# A nanobody against the protein component of ribonuclease P

The target is the protein component of ribonuclease P from Mangrovibacterium, part of the enzyme that trims precursor tRNAs. The site lies across strands of the target and the helices and loops beside them, and it mixes aromatic, aliphatic and charged side chains. All structures and binding effects described here are computed, so however reasonable they look, they are not measurements.

Target sequence: MGEFCLSKSDRLHSKKLIGELFEQGESFFVFPLKVVFLKASFDDGKAVKAAFSVSKRNFKRAVKRNYLKRLMREAYRLNRPALSSFLDERGEQLSVMFIYAAKELRDYQTVEKGMLKALDKLKLMLGDPE

Starting nanobody: EVQLVESGGGLVQTGGSLRLSCTASGSIPNLRWIGWYRQVPGTQYELVAGITSRGRIVYEDSVKGRFTISRDNAKNTLYLQMNSLKPEDTGMYYCAGDQAFDLDVSWGQGTQVTVSS

Residues are numbered sequentially along each chain, not by an antibody scheme. Every change is made in the nanobody, and each variant is compared with the baseline, the best design up to that point.

## CDR3 and the target's basic residues

What happens when CDR3 takes D98N, F101M, D102E and D104K together? Predicted affinity decreases sharply. In the baseline, the binder's Asp98 forms a salt bridge with target Lys34, Asp102 and Asp104 pair with target Arg57, and Phe101 rests against target Phe22 and Glu23. The variant cannot be placed reliably, so its contacts are unknown. A lysine facing Arg57 could be repulsive, but the loss cannot be assigned to any one change.

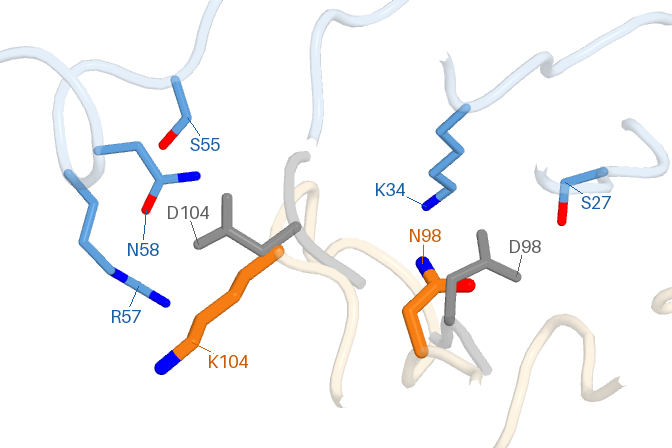
D104K and D98N near target Ser27, Lys34, Ser55, Arg57 and Asn58, with old side chains in gray, new ones in orange and target residues in blue. Each close-up shows one of several predicted models, with close polar atoms joined by dashes; the text counts only contacts that most of the models share.

And D102G on its own? Predicted affinity holds steady, and the baseline stays. Glycine gives up the salt bridge to target Arg57 but keeps the backbone hydrogen bond to target Lys34, while the binder's Asp104 stops packing against Arg57. This salt bridge appears dispensable, as exposed ion pairs often are.

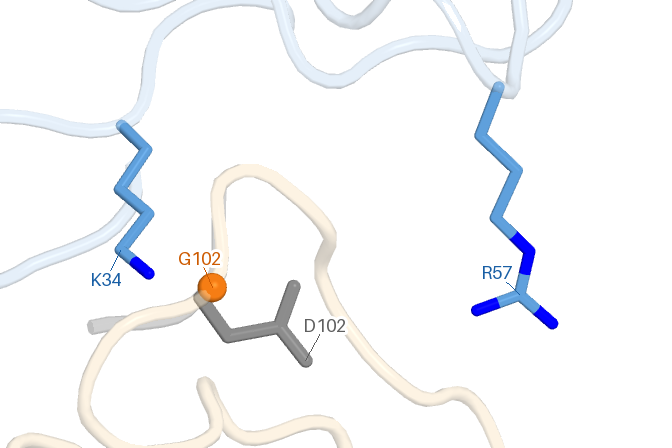
D102G with target Lys34 and Arg57.

## CDR1 and CDR2 along the target strand

How does W33F, one aromatic for another, fare? It brings a large decrease in predicted affinity. The binder's Trp33 spans target Ser27, Phe28 and Met125, whereas phenylalanine reaches only Ser27 and Phe28. The binder's Thr52 now touches Met125, evidently without making up the loss. The larger indole ring seems to be needed to cover both strand and helix.

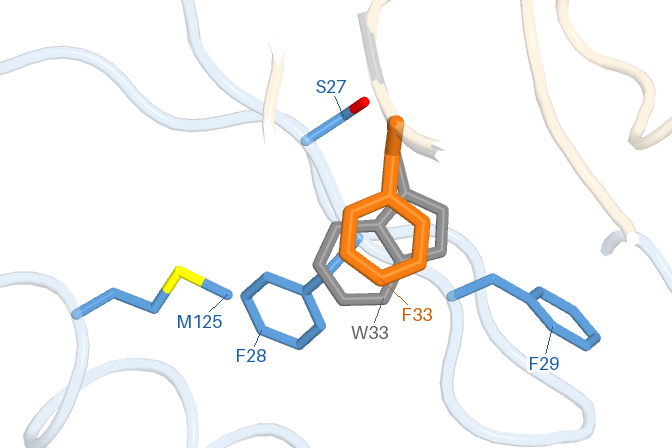
W33F with target Ser27, Phe28, Phe29 and Met125.

What does removing a methyl group with T52S do? Predicted affinity increases, and this variant becomes the baseline. The binder's Thr52 hydrogen-bonds to target Glu26, while serine only grazes Glu26 and Met125. These contacts do not explain the gain.

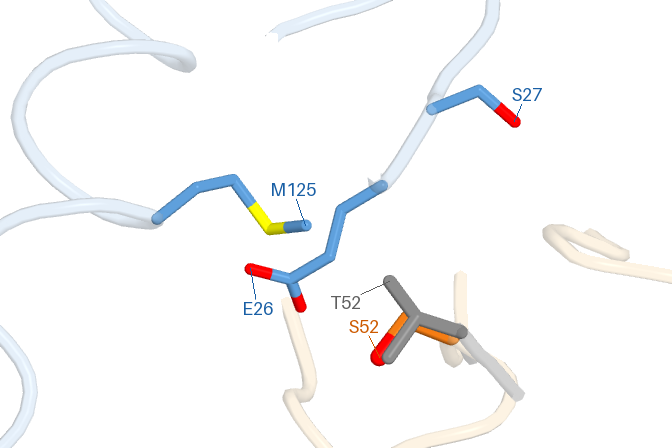
T52S with target Glu26, Ser27 and Met125.

Nearby in CDR2, what comes of R54K? There is little difference in predicted affinity, and the change is not kept. Lysine preserves the binder's packing and salt bridge with target Glu26 but loses the hydrogen bond that Arg54 makes to the backbone of target Gln24. That bond seems to add little.

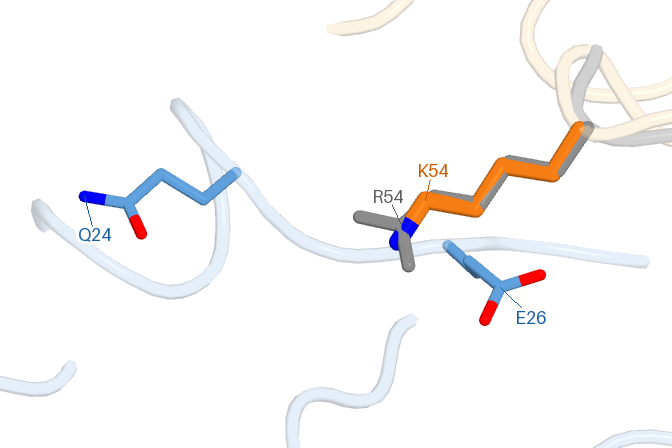
R54K with target Gln24 and Glu26.

What if the same position takes a neutral side chain, R54N? Predicted affinity is again about level, so Arg54 remains. Asparagine trades the arginine's contacts for a hydrogen bond to target Glu26. Taken together, the two variants suggest that a polar partner for Glu26 is enough here, with or without a charge.

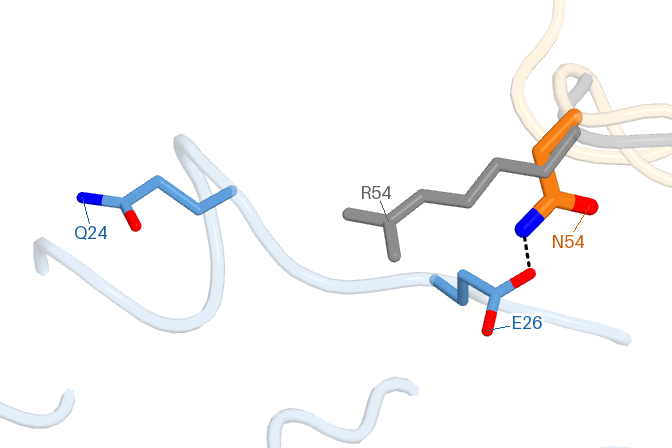
R54N with target Gln24 and Glu26.

## The hydrophobic patches

What follows from L103I, which only moves a branch in the side chain? Predicted affinity decreases. The binder's Leu103 packs against target Phe22, Ser55 and Ile99, and isoleucine loses Phe22. The two residues are equally large, so shape is the likely cause: leucine branches farther from the backbone, which may let it reach the ring.

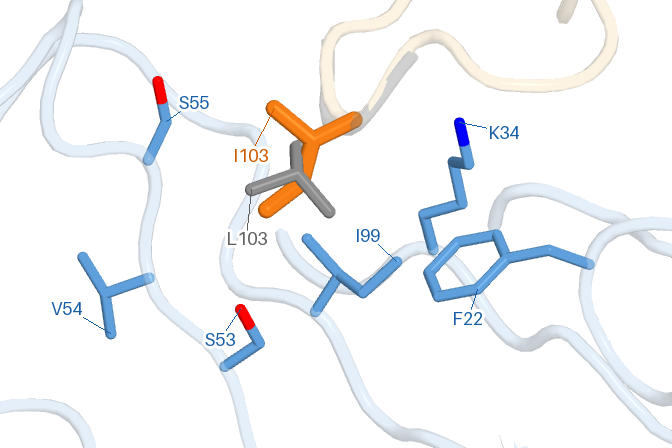
L103I with target Phe22, Ser55, Ile99 and their neighbors.

How does the pair V58L and F101Y perform? An increase in predicted affinity makes it the new baseline. The binder's Val58 touches target Lys121 and Met125, and leucine extends this patch to Phe28 and Leu124. Tyr101 keeps the same target partners as phenylalanine, Phe22 and Glu23.

Elsewhere in the binder, Ser52 gains a hydrogen bond to target Glu26, the backbone of Tyr59 bonds to target Lys121, and Val105 leaves target Lys34. Fuller hydrophobic packing by Leu58 is a plausible explanation, though neither change is tested alone.

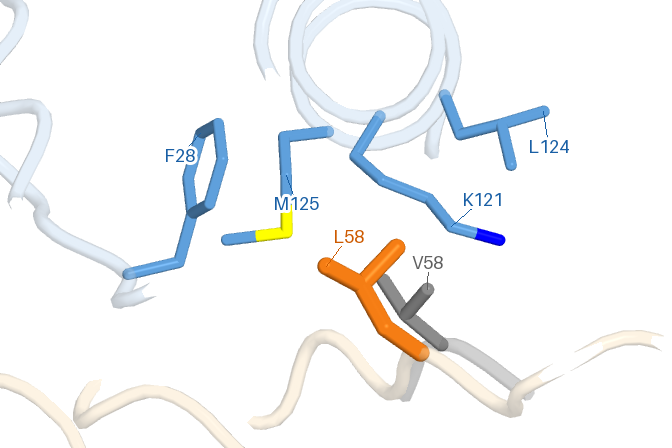
V58L with target Phe28, Lys121, Leu124 and Met125.

What about I34V, S52T, L58A and Y101F in combination? Predicted affinity decreases steeply. Alanine at binder position 58 abandons most of leucine's patch and just brushes target Met125. Thr52 keeps the bond to target Glu26 and packs on Glu26 and Met125, Phe101 keeps tyrosine's partners, and binder position 34 has no lasting contact either way. The emptied patch is a natural suspect, but the variant also undoes T52S, which helps on its own.

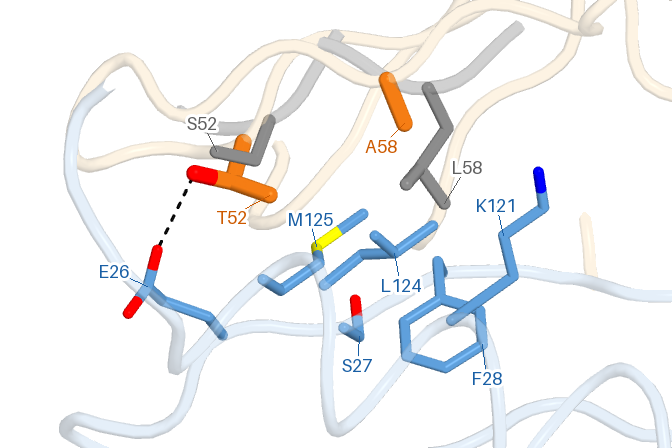
S52T and L58A with target Glu26, Phe28, Lys121, Leu124 and Met125.

## The polar rim

Where do R32Q, G55D, D98T and D104N leave the design? Predicted affinity barely moves, and the baseline stands. The binder's Arg32 bonds to the backbone of target Phe22 and packs on Phe22, Glu26 and Ser27; glutamine bonds instead to Ser27 and the Gly25 backbone. Thr98 replaces the salt bridge to target Lys34 with a hydrogen bond. Asn104 keeps a bond to target Asn58, loses those to Lys34 and Ser55, and packs on Arg57. Binder position 55 makes no regular contact. Polar contacts here look exchangeable, although gains and losses could be cancelling.

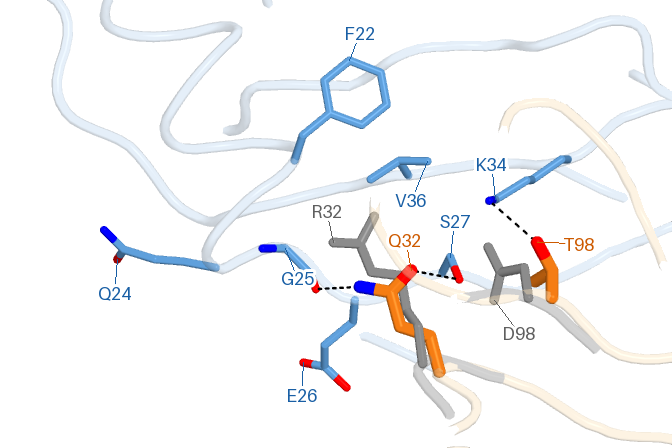
R32Q and D98T with target Phe22, Gly25, Ser27 and Lys34.

What is the effect of R32Y with R56A? The decrease in predicted affinity is large. The binder's Tyr32 retains the bond to the target's Phe22 backbone but no longer packs on Glu26. Ala56 still touches target Met125, yet loses arginine's bond to that backbone and its salt bridge with Glu26. The binder's Leu103 also slips off target Phe22. The lost polar contacts or the disturbed packing could be responsible, and the two changes cannot be separated.

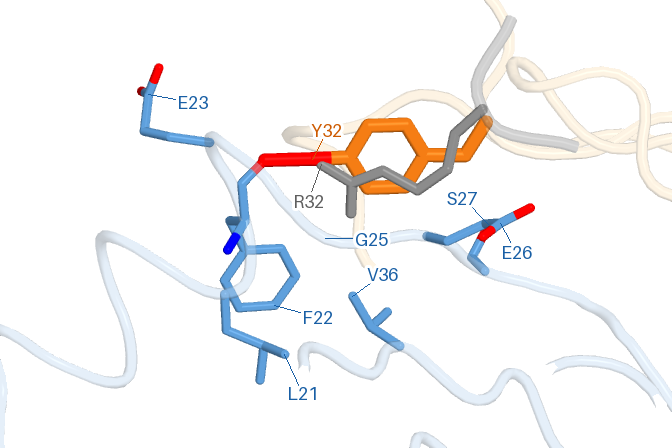
R32Y with target Phe22, Gly25, Glu26 and Ser27.

Suppose the pair is R32N and R54K instead? Predicted affinity is essentially unchanged, and neither is adopted. The binder's Asn32 only skims target Gly25 and Ser27, Lys54 packs on target Glu26 without a salt bridge, and Tyr101 loses target Phe22. Since so much can go at little cost, Arg32 is probably not an anchor.

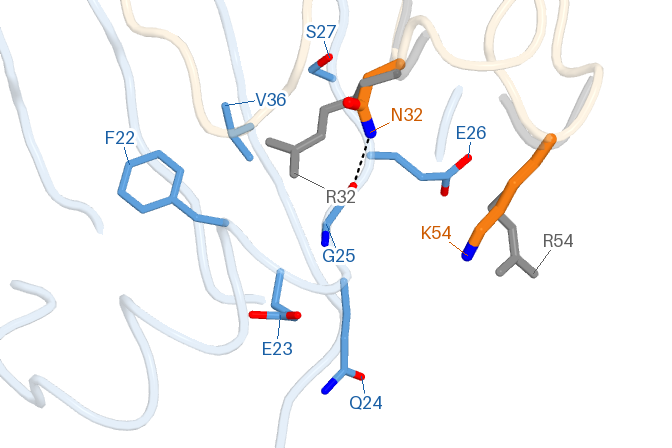
R32N and R54K with target Phe22, Gly25, Glu26 and Ser27.

What does an added positive charge, Q99K, do in CDR3? It leaves predicted affinity much as it is, and is not kept. The binder's Gln99 has no consistent target contact, and lysine hardly reaches target Lys34. This side chain seems to have little to interact with.

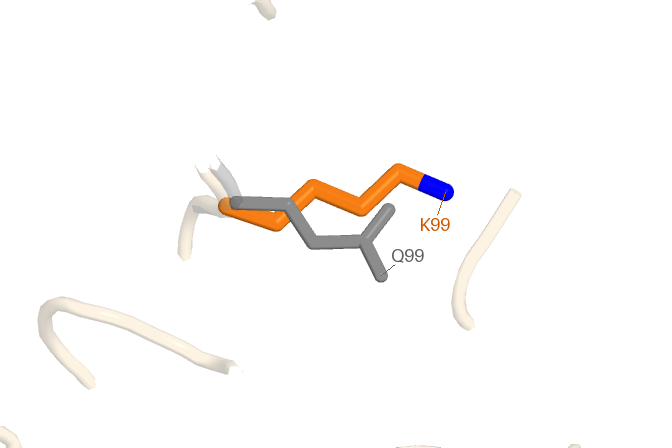
Q99K, with no target residue close enough to be drawn.

How do P29S, R32Q, D98S and A100R work out together? Predicted affinity increases, and all of them enter the baseline. The binder's Ala100 scarcely meets target Phe22, but arginine hydrogen-bonds to the backbones of Phe22, Glu23 and Gly25 and packs on Glu23. Such a site, where a helix ends and exposes carbonyl oxygens, suits a guanidinium group.

Gln32 again bonds to target Gly25 and Ser27. Ser98 keeps only its packing on target Lys34, and binder position 29 has no stable contact before or after. The binder's Trp33 adds target Phe29, and its Gln99 backbone bonds to Lys34. Arg100 is an attractive explanation, but no variant isolates it.

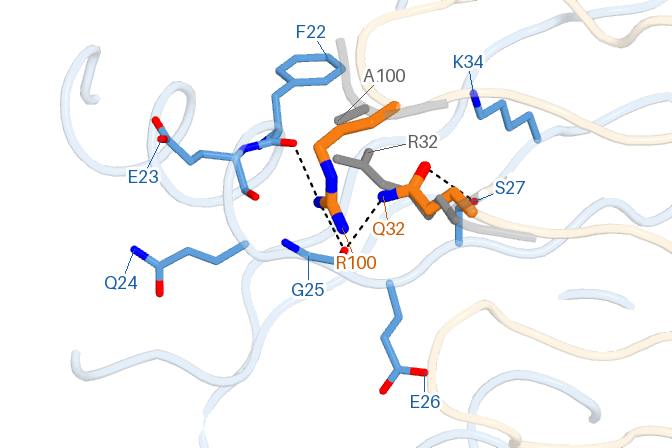
R32Q and A100R with target Phe22, Glu23, Gly25 and Ser27.

## The helices flanking the strand

What results from L58F together with R100V? Predicted affinity decreases greatly. No trustworthy pose emerges, so any explanation rests on the baseline. Phenylalanine may be too bulky for the space the binder's Leu58 fills beside target Phe28 and Leu124, and valine's side chain cannot donate the hydrogen bonds of Arg100. Either or both could matter.

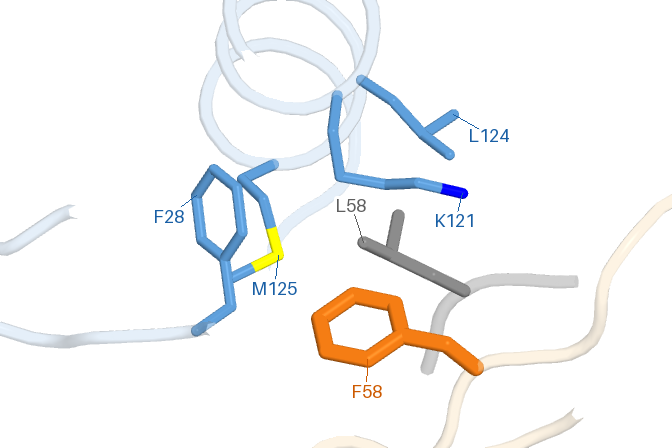
L58F with target Phe28, Lys121, Leu124 and Met125.

And R56Q with Q99L? Predicted affinity stays about the same, as does the baseline. The binder's Arg56, which by now has no salt bridge to target Glu26, packs on target Met125 and bonds to its backbone, and glutamine does both. Leu99 keeps the backbone bond to target Lys34, and the binder's Glu1 gains a salt bridge to target Arg57. Position 56 may need a hydrogen-bond donor more than a charge, which would also fit the variant containing R56A.

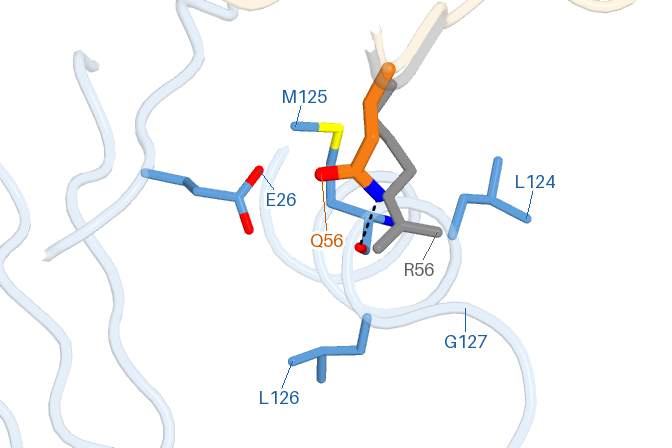
R56Q with target Glu26, Leu124 and Met125.

What happens with W33V and R100L? Predicted affinity decreases by a wide margin. The binder's Val33 still touches target Ser27, Phe28 and Phe29 but, like Phe33 earlier, misses Met125. Leu100 loses arginine's bonds at the helix end and makes only a backbone bond to target Lys34. The binder's Gln32 also loses its contacts, and new ones from Tyr37, Ser52 and Ser53 evidently do not compensate. The result fits a need for Trp33 and Arg100 without showing how much each contributes.

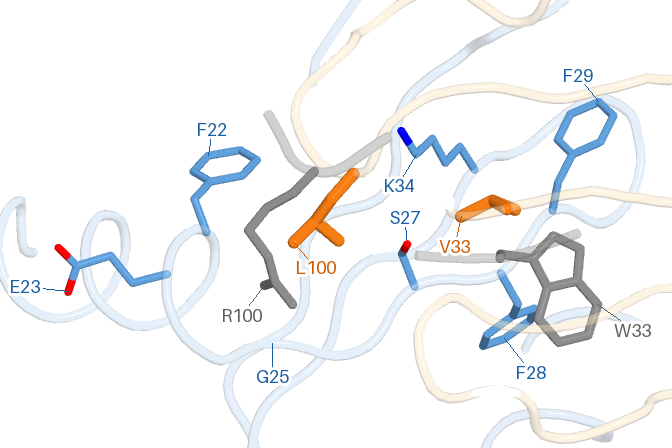
W33V and R100L with target Phe22, Glu23, Gly25, Phe28 and Phe29.

How does the design respond to S52D, L58I, S98K and D102G? A large decrease in predicted affinity follows, and the binding pose is too uncertain to read. The binder's Asp52 would put a negative charge beside target Glu26, where serine makes a hydrogen bond. Lys98 would put a positive one beside target Lys34, and Ile58 would reshape the packing against target Phe28 and Leu124. D102G alone is neutral on an earlier baseline, so the others are likelier causes.

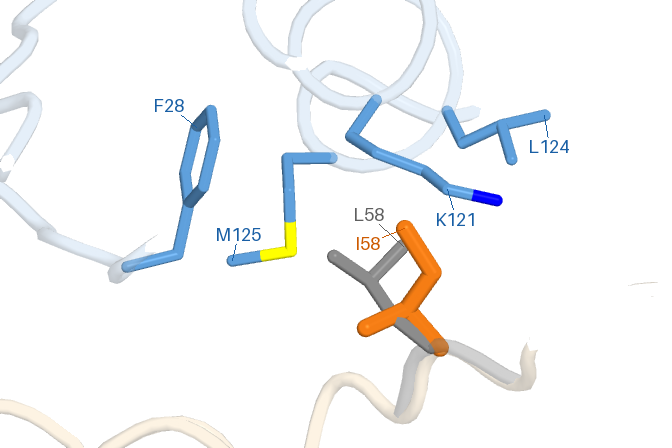
L58I with target Phe28, Lys121, Leu124 and Met125, the variant laid onto the earlier design's pose.

## What this target wants

The best design carries P29S, R32Q, T52S, V58L, D98S, A100R and F101Y. Its predicted affinity is far higher than that of the start, and its interface is modelled with confidence.

Final nanobody: EVQLVESGGGLVQTGGSLRLSCTASGSISNLQWIGWYRQVPGTQYELVAGISSRGRILYEDSVKGRFTISRDNAKNTLYLQMNSLKPEDTGMYYCAGSQRYDLDVSWGQGTQVTVSS

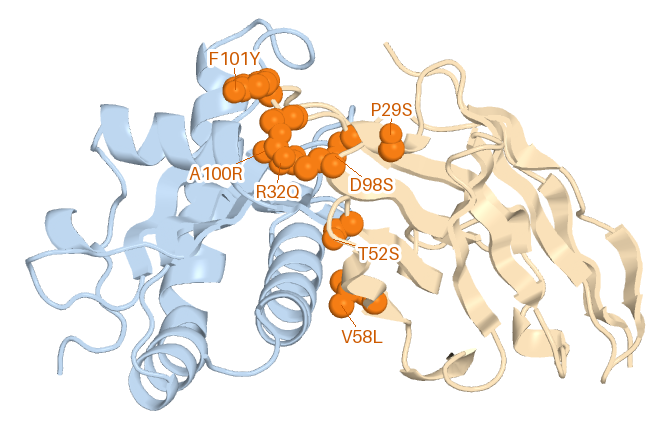
The whole final complex, with the target in pale blue, the binder in pale orange and side chains that differ from the start as orange spheres.

The predictions favor closely fitted hydrophobic side chains on the binder: Trp33 reaching from the target's strand to Met125, Leu103 against target Phe22 and Ile99, and Leu58 among target Phe28, Lys121, Leu124 and Met125. Single changes support Trp33 and Leu103, while the case for Leu58 rests on combined ones. Framework residues Tyr37, Tyr45 and Trp107 cover target Phe29 and Phe31, but are never varied.

Around this core, the predictions favor a small Ser52 beside target Glu26 and, less certainly, Arg100 at the helix end near target Phe22, a donor at binder position 56 for the target's Met125 backbone, and an aromatic at 101. Binder positions 32, 54, 98, 99 and 102 accept some substitutions, and several salt bridges appear optional.

The changes to avoid are shrinking Trp33 and reshaping either leucine. On the weaker evidence of combined changes, the predictions also disfavor a hydrophobic replacement for Arg100 and like charges placed beside target Glu26, Lys34 or Arg57.